# Antibody substitutions against a DUF4339 domain-containing protein

The target is a DUF4339 domain-containing protein from Erysipelotrichaceae bacterium: MDKVWYYMKSDRQKFGPFSDDELVGLIRNGILEGKDFIWMPDLEGWLRIEDTIYSVFIAEEERTEE

The starting antibody Fv has heavy (HC) and light (LC) chains, each numbered sequentially: VH: QVQLVESGGGVVQPGRSLRLSCASSGFTFSSYNMHWVRQPPGKGLEWVAFINSDGSRKYYSDSVKGRFTISRDNSKNTVYLQMNSLRAEDTALYYCARESDGEELSFALEYWGQGTLVTVSS VL: EIVLTQSPSSLSASVQDRVTITCRASQVVLEFVAWFQQKPGKAPKLLIYAADKLQSGVPSRFRGSGSGTDFTLTISSLQPEDFATYYCQQVLLKKRTFGGGTKVDIK

Co-folded model of the target and the binder:
Amino acid sequence: MDKVWYYMKSDRQKFGPFSDDELVGLIRNGILEGKDFIWMPDLEGWLRIEDTIYSVFIAEEERTEE
Amino acid sequence: QVQLVESGGGVVQPGRSLRLSCASSGFTFSSYNMHWVRQPPGKGLEWVAFINSDGSRKYYSDSVKGRFTISRDNSKNTVYLQMNSLRAEDTALYYCARESDGEELSFALEYWGQGTLVTVSS
Amino acid sequence: EIVLTQSPSSLSASVQDRVTITCRASQVVLEFVAWFQQKPGKAPKLLIYAADKLQSGVPSRFRGSGSGTDFTLTISSLQPEDFATYYCQQVLLKKRTFGGGTKVDIK
């Protein structure tokens, strides 16, 4: 299944679409943080990154305080 | 040879505390996320807690949040579960499990110990 | 919390039967479902991850399918060693949840 992601930061501004690989890249690069939200079609609502399996891509040394 | 061995279970009264340990060998422990999963006798599996590889992130089921604490000591290749304010419903066989390294978004619980039994009874 | 409902809770089957077990999630979990087998007195064993991917060392008679909210584990030709309890688990959220289990007994 090809995923089509959108993200939302604390200012509620929405960005997308992104592929799964692009989303993972945004997380690894620190552009998205654990408190930020992601969503794609079929999900009932926005999910906080730190609550999902995608949190494993957060850079540990850059993110340890989040 | 991946090996996980739980210990520290026993019989305790409600309101008391126990600390479980899970000793690991056969892999680079500091590279893996770890979980606790429990199973009441004759019942199904219930996820309990998660800790990431460096210990900076921890998550708990709602049933144990505020009472249980997961921790790890990477120098001893050991994950712990501190269980405070124990209740009768905490009676279960407690397993530790190693999460896969996340290749192909698997994140599955590939390896499990044999479990340690905790019985909470008055 | 994501609740997983397994059906049936138990079933009886004969060797070489085709067995189908379902798992329904209370909300969409994409493909992030794993399946486990557990025999009495033993730890669970991973069978399927990411809904349809077979774990190494698991016989090819086991097959997972589904996405979204509806998932299925199929055993194409039940063997004597397959009599066990089976659990699904959602993996989308770090706060994981298991289904209630399906016990497969000999008929």

All structures and binding effects described here are computed, not measured.

1. What happens with Y to F at position 59 of HC, in CDR-H2? The predicted effect is about neutral, so the starting design remains the best design so far. Tyrosine rests against target E50 and hydrogen-bonds to its backbone. Phenylalanine lacks the hydroxyl for that bond and lies against target E65 instead, which suggests the bond is dispensable.

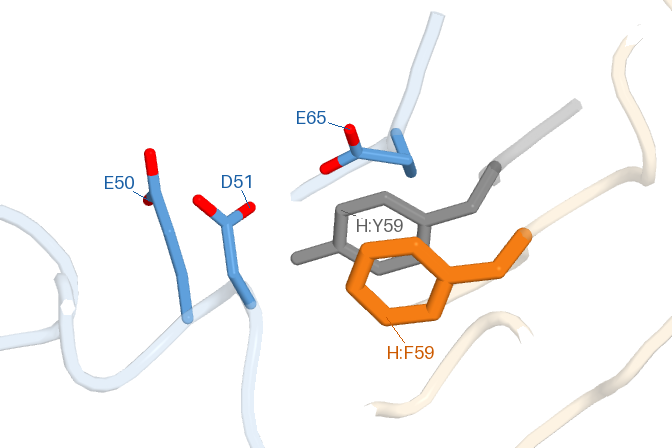
Y to F at HC position 59, with the old side chain in gray, the new one in orange, and target E50, D51 and E65 in blue. These views use one predicted model apiece and draw its polar contacts as dashes; the discussion ignores those that don't recur across predictions.

2. How does L to F at position 30 of LC, in CDR-L1, fare? Its predicted effect is negative, and leucine stays. Leucine nestles among target K3, W5, M40 and L43, whereas the variant cannot be placed reliably on the target. A rigid ring may be too bulky for this largely nonpolar patch.

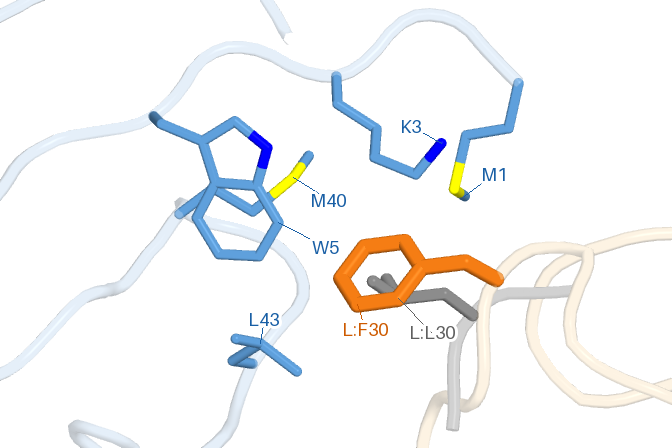
L to F at LC position 30, with target K3, W5, M40 and L43.

3. What about S to L at position 56 of HC, in CDR-H2? Predicted binding is essentially unchanged, and serine is retained. Serine only grazes target E60, and leucine finds no lasting partner. Extra hydrophobic surface probably offers little when it has nothing to settle against.

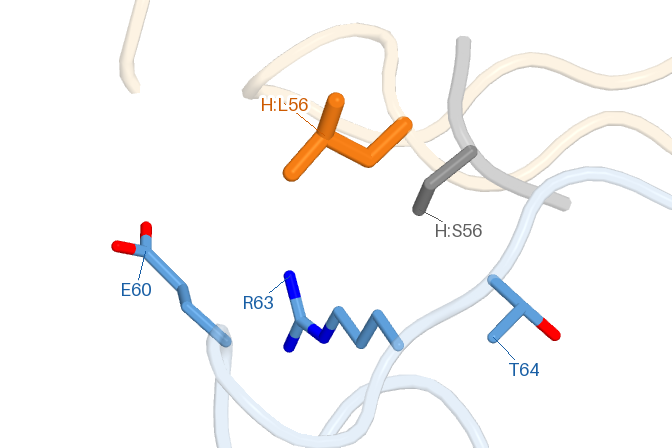
S to L at HC position 56, with target E60, R63 and T64.

4. What does L to F at position 93 of LC, in CDR-L3, do? The predicted effect is positive, and this variant becomes the best design so far. Both side chains lean on target L47, but the broader ring may cover it better. Contacts also shift elsewhere. HC F50 meets target V56, HC R57 hydrogen-bonds to the backbone of target I58, and HC Y59 moves its hydrogen bond from target E50 to S55. Meanwhile, HC F107 leaves target V56 and LC V28 leaves target D42. The benefit could come partly from this wider resettling.

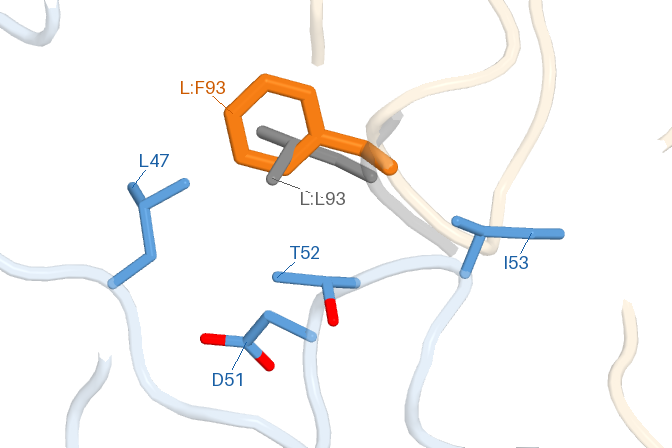
L to F at LC position 93, with target L47, D51, T52 and I53.

5. How does the design respond to V to D at position 28 of LC, in CDR-L1? Here the predicted effect is strongly negative, so valine stays. Valine sits against target L43 and E44. The variant yields no trustworthy arrangement of the complex, but aspartate would plausibly suit neither neighbor, since one is nonpolar and the other shares its negative charge.

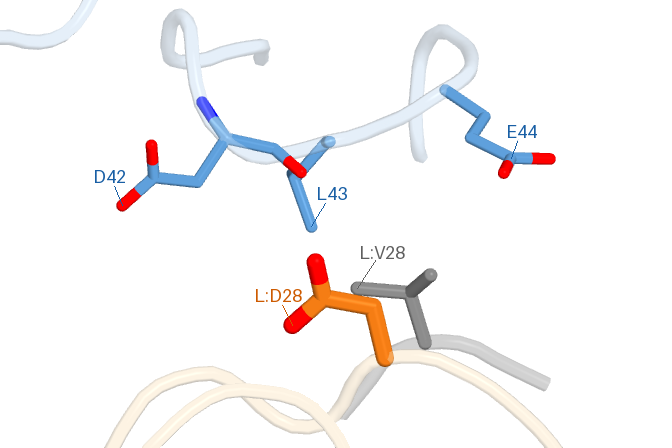
V to D at LC position 28, with target D42, L43 and E44.

6. What follows from F to Y at position 107 of HC, in CDR-H3? A large negative effect is predicted, and the substitution is dropped. Phenylalanine spans target I53 and F57, while tyrosine keeps only I53. HC L105 also loses touch with target V24 and F57. Burying a hydroxyl without a partner is costly, which may explain why this hydrophobic cluster loosens.

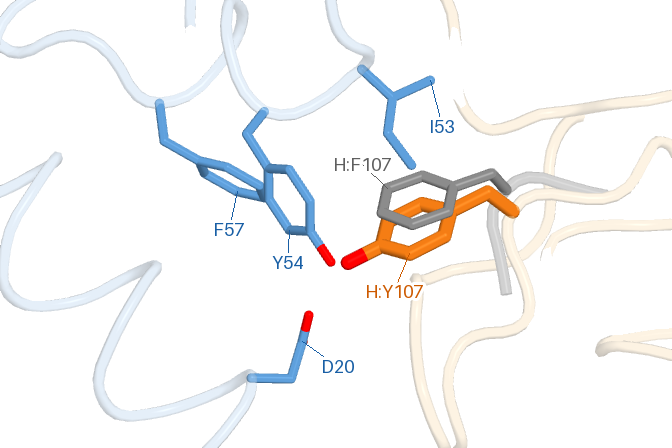
F to Y at HC position 107, with target D20, I53, Y54 and F57.

7. And V to T at position 91 of LC, in CDR-L3? The predicted effect is negative, leaving valine in place. These similarly shaped residues both just brush target I53, although the variant loses the hydrogen bond from HC R57 to the backbone of target I58. Added polarity may be unwelcome, but the local contacts do not explain the result.

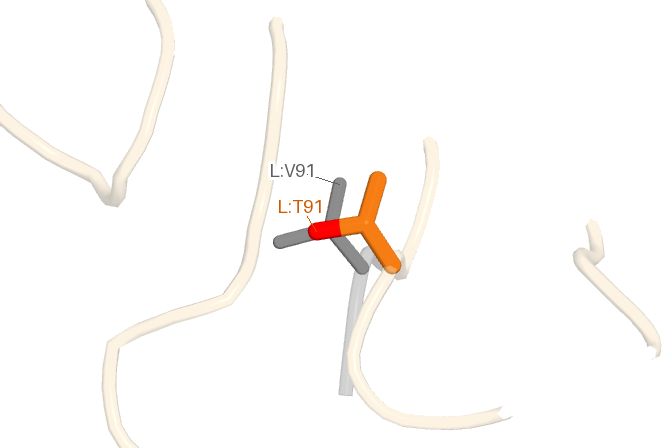
V to T at LC position 91, with no target residue near enough to draw.

8. How does V to Y at position 28 of LC, in CDR-L1, turn out? This variant is set aside with a negative predicted effect. Tyrosine preserves valine's contacts with target L43 and E44 and also reaches D42, so touching more of the target need not help. Together with the aspartate variant, this suggests that a small nonpolar residue fits best.

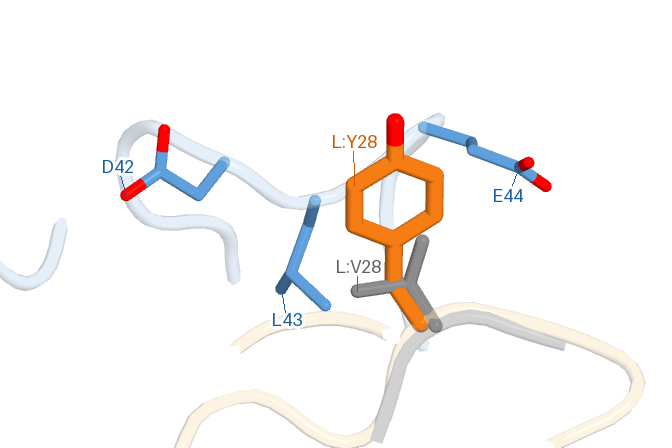
V to Y at LC position 28, with target D42, L43 and E44.

9. What comes of G to V at position 102 of HC, in CDR-H3? The effect is predicted to be positive, and valine joins LC F93 in the best design so far. Glycine, with no side chain, scarcely reaches target F57. Valine presses against that ring, probably extending the hydrophobic cover that HC L105 and F107 already provide.

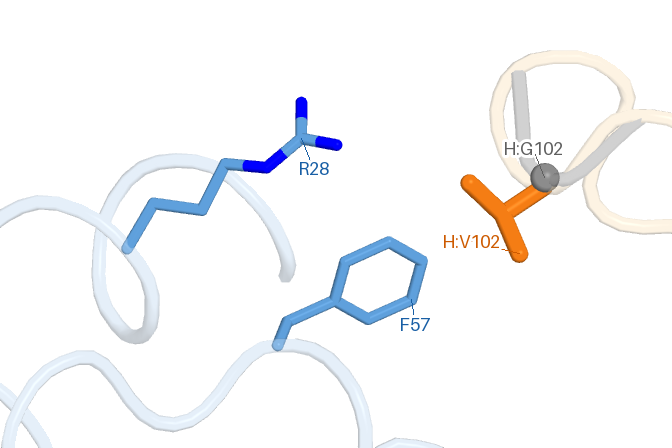
G to V at HC position 102, with target R28 and F57.

10. What if the substitution is L to V at position 105 of HC, in CDR-H3? Its predicted effect is sharply negative, and leucine is kept. Leucine reaches target D20, V24 and F57, but valine makes no consistent contact. Though still hydrophobic, it appears too short to bridge the gap.

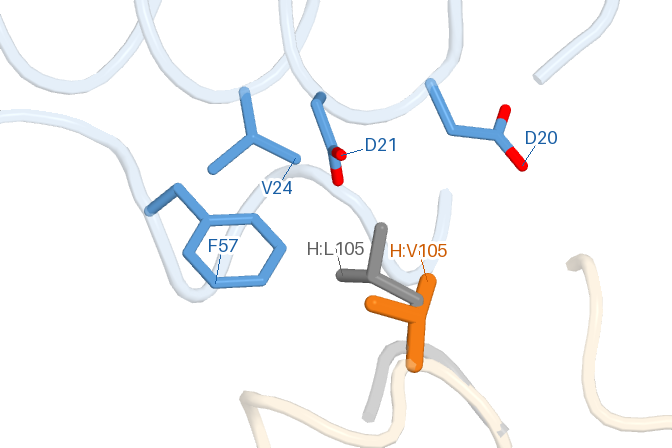
L to V at HC position 105, with target D20, D21, V24 and F57.

11. Where does F to V at position 93 of LC, in CDR-L3, lead? The predicted effect is strongly negative, so phenylalanine carries on. Valine gives up the ring's contact with target L47 and merely skims target D51 and T52. LC L92 takes up target L47 and LC F32 meets target I53, while HC L105 loses target V24. The new contacts apparently cannot replace a large side chain at position 93.

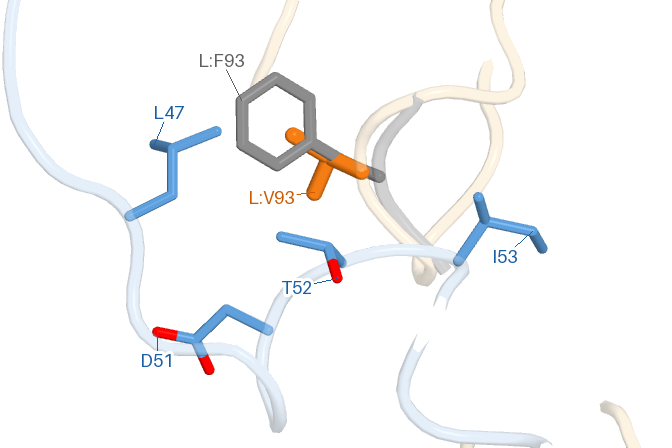
F to V at LC position 93, with target L47, D51, T52 and I53.

12. What is the effect of K to D at position 94 of LC, in CDR-L3? It is predicted to be negative, and lysine stays. Lysine lies along target E50 and D51 and hydrogen-bonds to the E50 backbone. Aspartate keeps the packing and main-chain bond with target D51, but trades E50 for contact with T52 and a hydrogen bond to S55. Elsewhere, LC E31 gains a salt bridge to target K3 and HC L105 loses target V24. A negative charge beside acidic target residues is a likely liability.

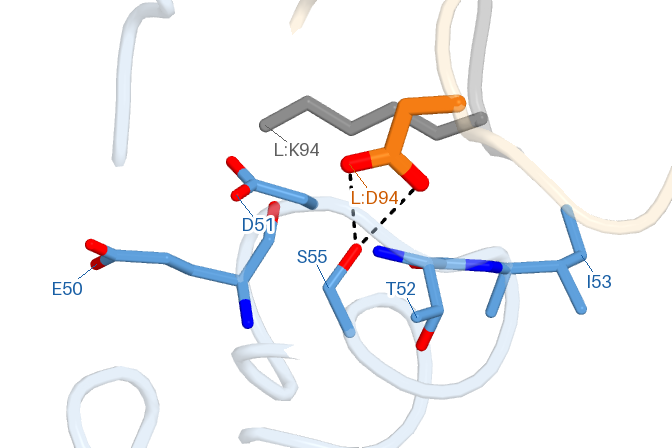
K to D at LC position 94, with target E50, D51, T52 and S55.

13. How about L to I at position 105 of HC, in CDR-H3? A large negative predicted effect keeps leucine in the design. Isoleucine retains target D20 but loses V24 and F57, and a new salt bridge between LC E31 and target K3 does not compensate. Like valine, isoleucine branches next to the backbone, so leucine's more distant branch may be what reaches the nonpolar surface.

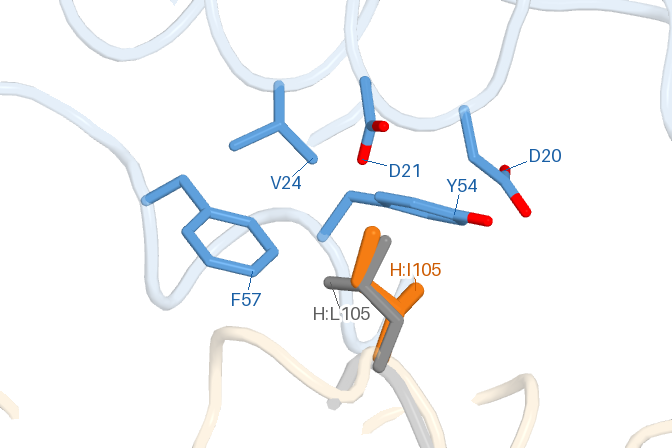
L to I at HC position 105, with target D20, V24, Y54 and F57.

14. What does R to S at position 96 of LC, in CDR-L3, bring? The predicted effect is roughly neutral, and the substitution is not adopted. Arginine hardly touches target I53, and serine has no stable contact, suggesting that this position contributes little directly. HC Y59 gains contact with target V56 and LC E31 pairs with target K3, without a clear benefit.

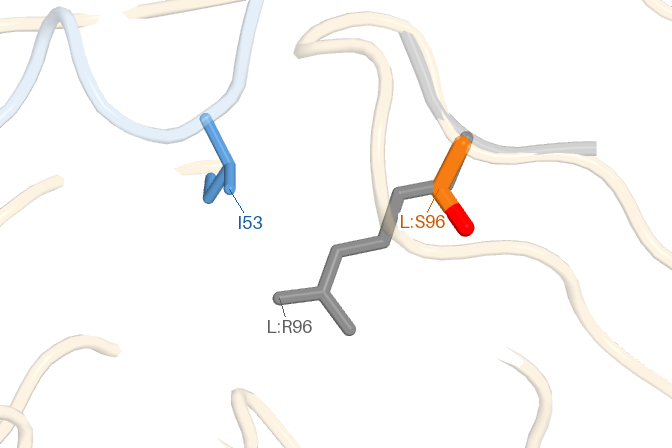
R to S at LC position 96, with target I53.

15. How does R to Q at position 57 of HC, in CDR-H2, compare? Its predicted effect is negative, so arginine remains. Arginine lies across target V56 and I58 and hydrogen-bonds to the I58 backbone. Glutamine keeps target V56 but bonds to the S55 backbone instead. HC K65 also loses target E66, and HC L105 loses target V24. Arginine's length, its charge or both may matter along this acidic stretch.

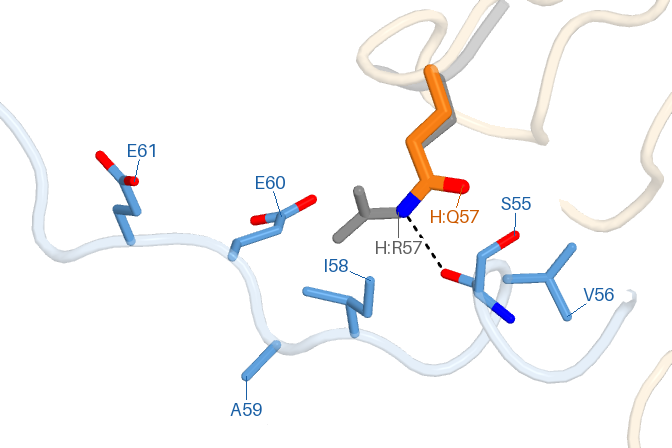
R to Q at HC position 57, with target S55, V56, I58 and E60.

16. What results from L to I at position 92 of LC, in CDR-L3? The predicted effect is steeply negative, and the variant is discarded. Both residues make the same main-chain hydrogen bond with target I53, so the contacts leave the drop unexplained. Branching near the backbone might strain the loop.

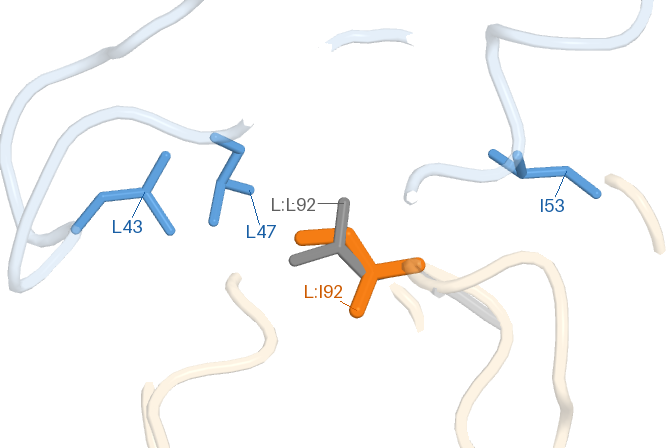
L to I at LC position 92, with target L43, L47 and I53.

17. What happens with N to R at position 52 of HC, in CDR-H2? A positive effect is predicted, and arginine is adopted. In the best design so far, asparagine has no persistent target contact. Arginine hydrogen-bonds to the backbone of target V56 and I58 and forms a salt bridge with target E60, so its reach and charge seem well matched. HC R57 and LC K94 also gain salt bridges to target E50. These gains apparently outweigh the loss of HC R57's bond to target I58, HC K65's contact with target E66 and HC L105's contact with target V24.

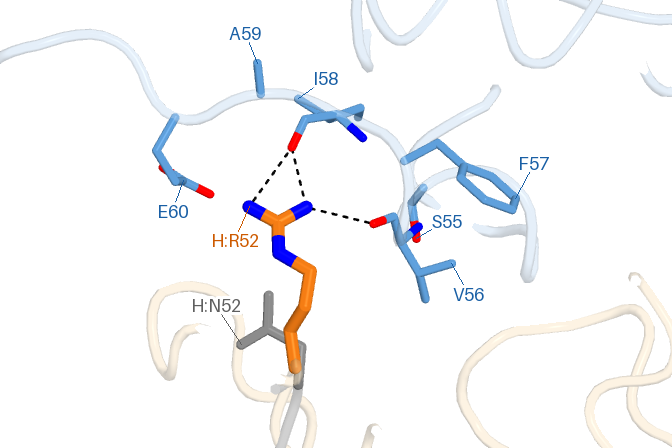
N to R at HC position 52, with target V56, F57, I58 and E60.

The overall best design carries L to F at LC position 93, G to V at HC position 102 and N to R at HC position 52. Its predicted binding is far better than that of the starting design, and its interface is modelled with confidence.

Its sequence is: VH: QVQLVESGGGVVQPGRSLRLSCASSGFTFSSYNMHWVRQPPGKGLEWVAFIRSDGSRKYYSDSVKGRFTISRDNSKNTVYLQMNSLRAEDTALYYCARESDVEELSFALEYWGQGTLVTVSS VL: EIVLTQSPSSLSASVQDRVTITCRASQVVLEFVAWFQQKPGKAPKLLIYAADKLQSGVPSRFRGSGSGTDFTLTISSLQPEDFATYYCQQVLFKKRTFGGGTKVDIK

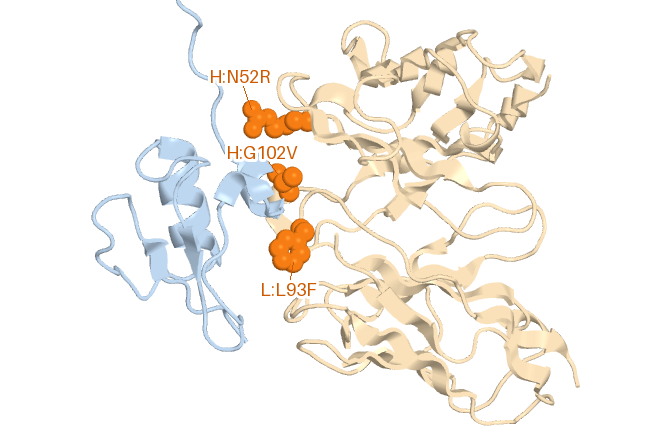
The whole final complex, with the target in pale blue, the binder in pale orange and the substituted side chains as orange spheres.

What does this target want from a binder? The predictions favor well-fitted hydrophobic cover: HC V102, L105 and F107 around target F57, with HC F107 also against target I53, and a large ring at LC 93 against target L47. Near target L43, they prefer a compact valine at LC 28 and a leucine at LC 30, which also reaches target W5 and M40.

They also favor long, positively charged side chains at HC 52, HC 57 and LC 94, facing the acidic stretch that includes target E50, D51 and E60. Main-chain hydrogen bonds from LC L92 and K94 to target I53 and D51 appear in both the starting and final models.

The predictions argue against acidic residues at LC 28 and 94, aromatic bulk at LC 28 and 30, hydroxyls at HC 107 and LC 91, and shorter side chains at HC 57, HC 105 and LC 93. Even isoleucine is a poor predicted replacement for leucine at HC 105 and LC 92, so shape appears to matter along with hydrophobicity.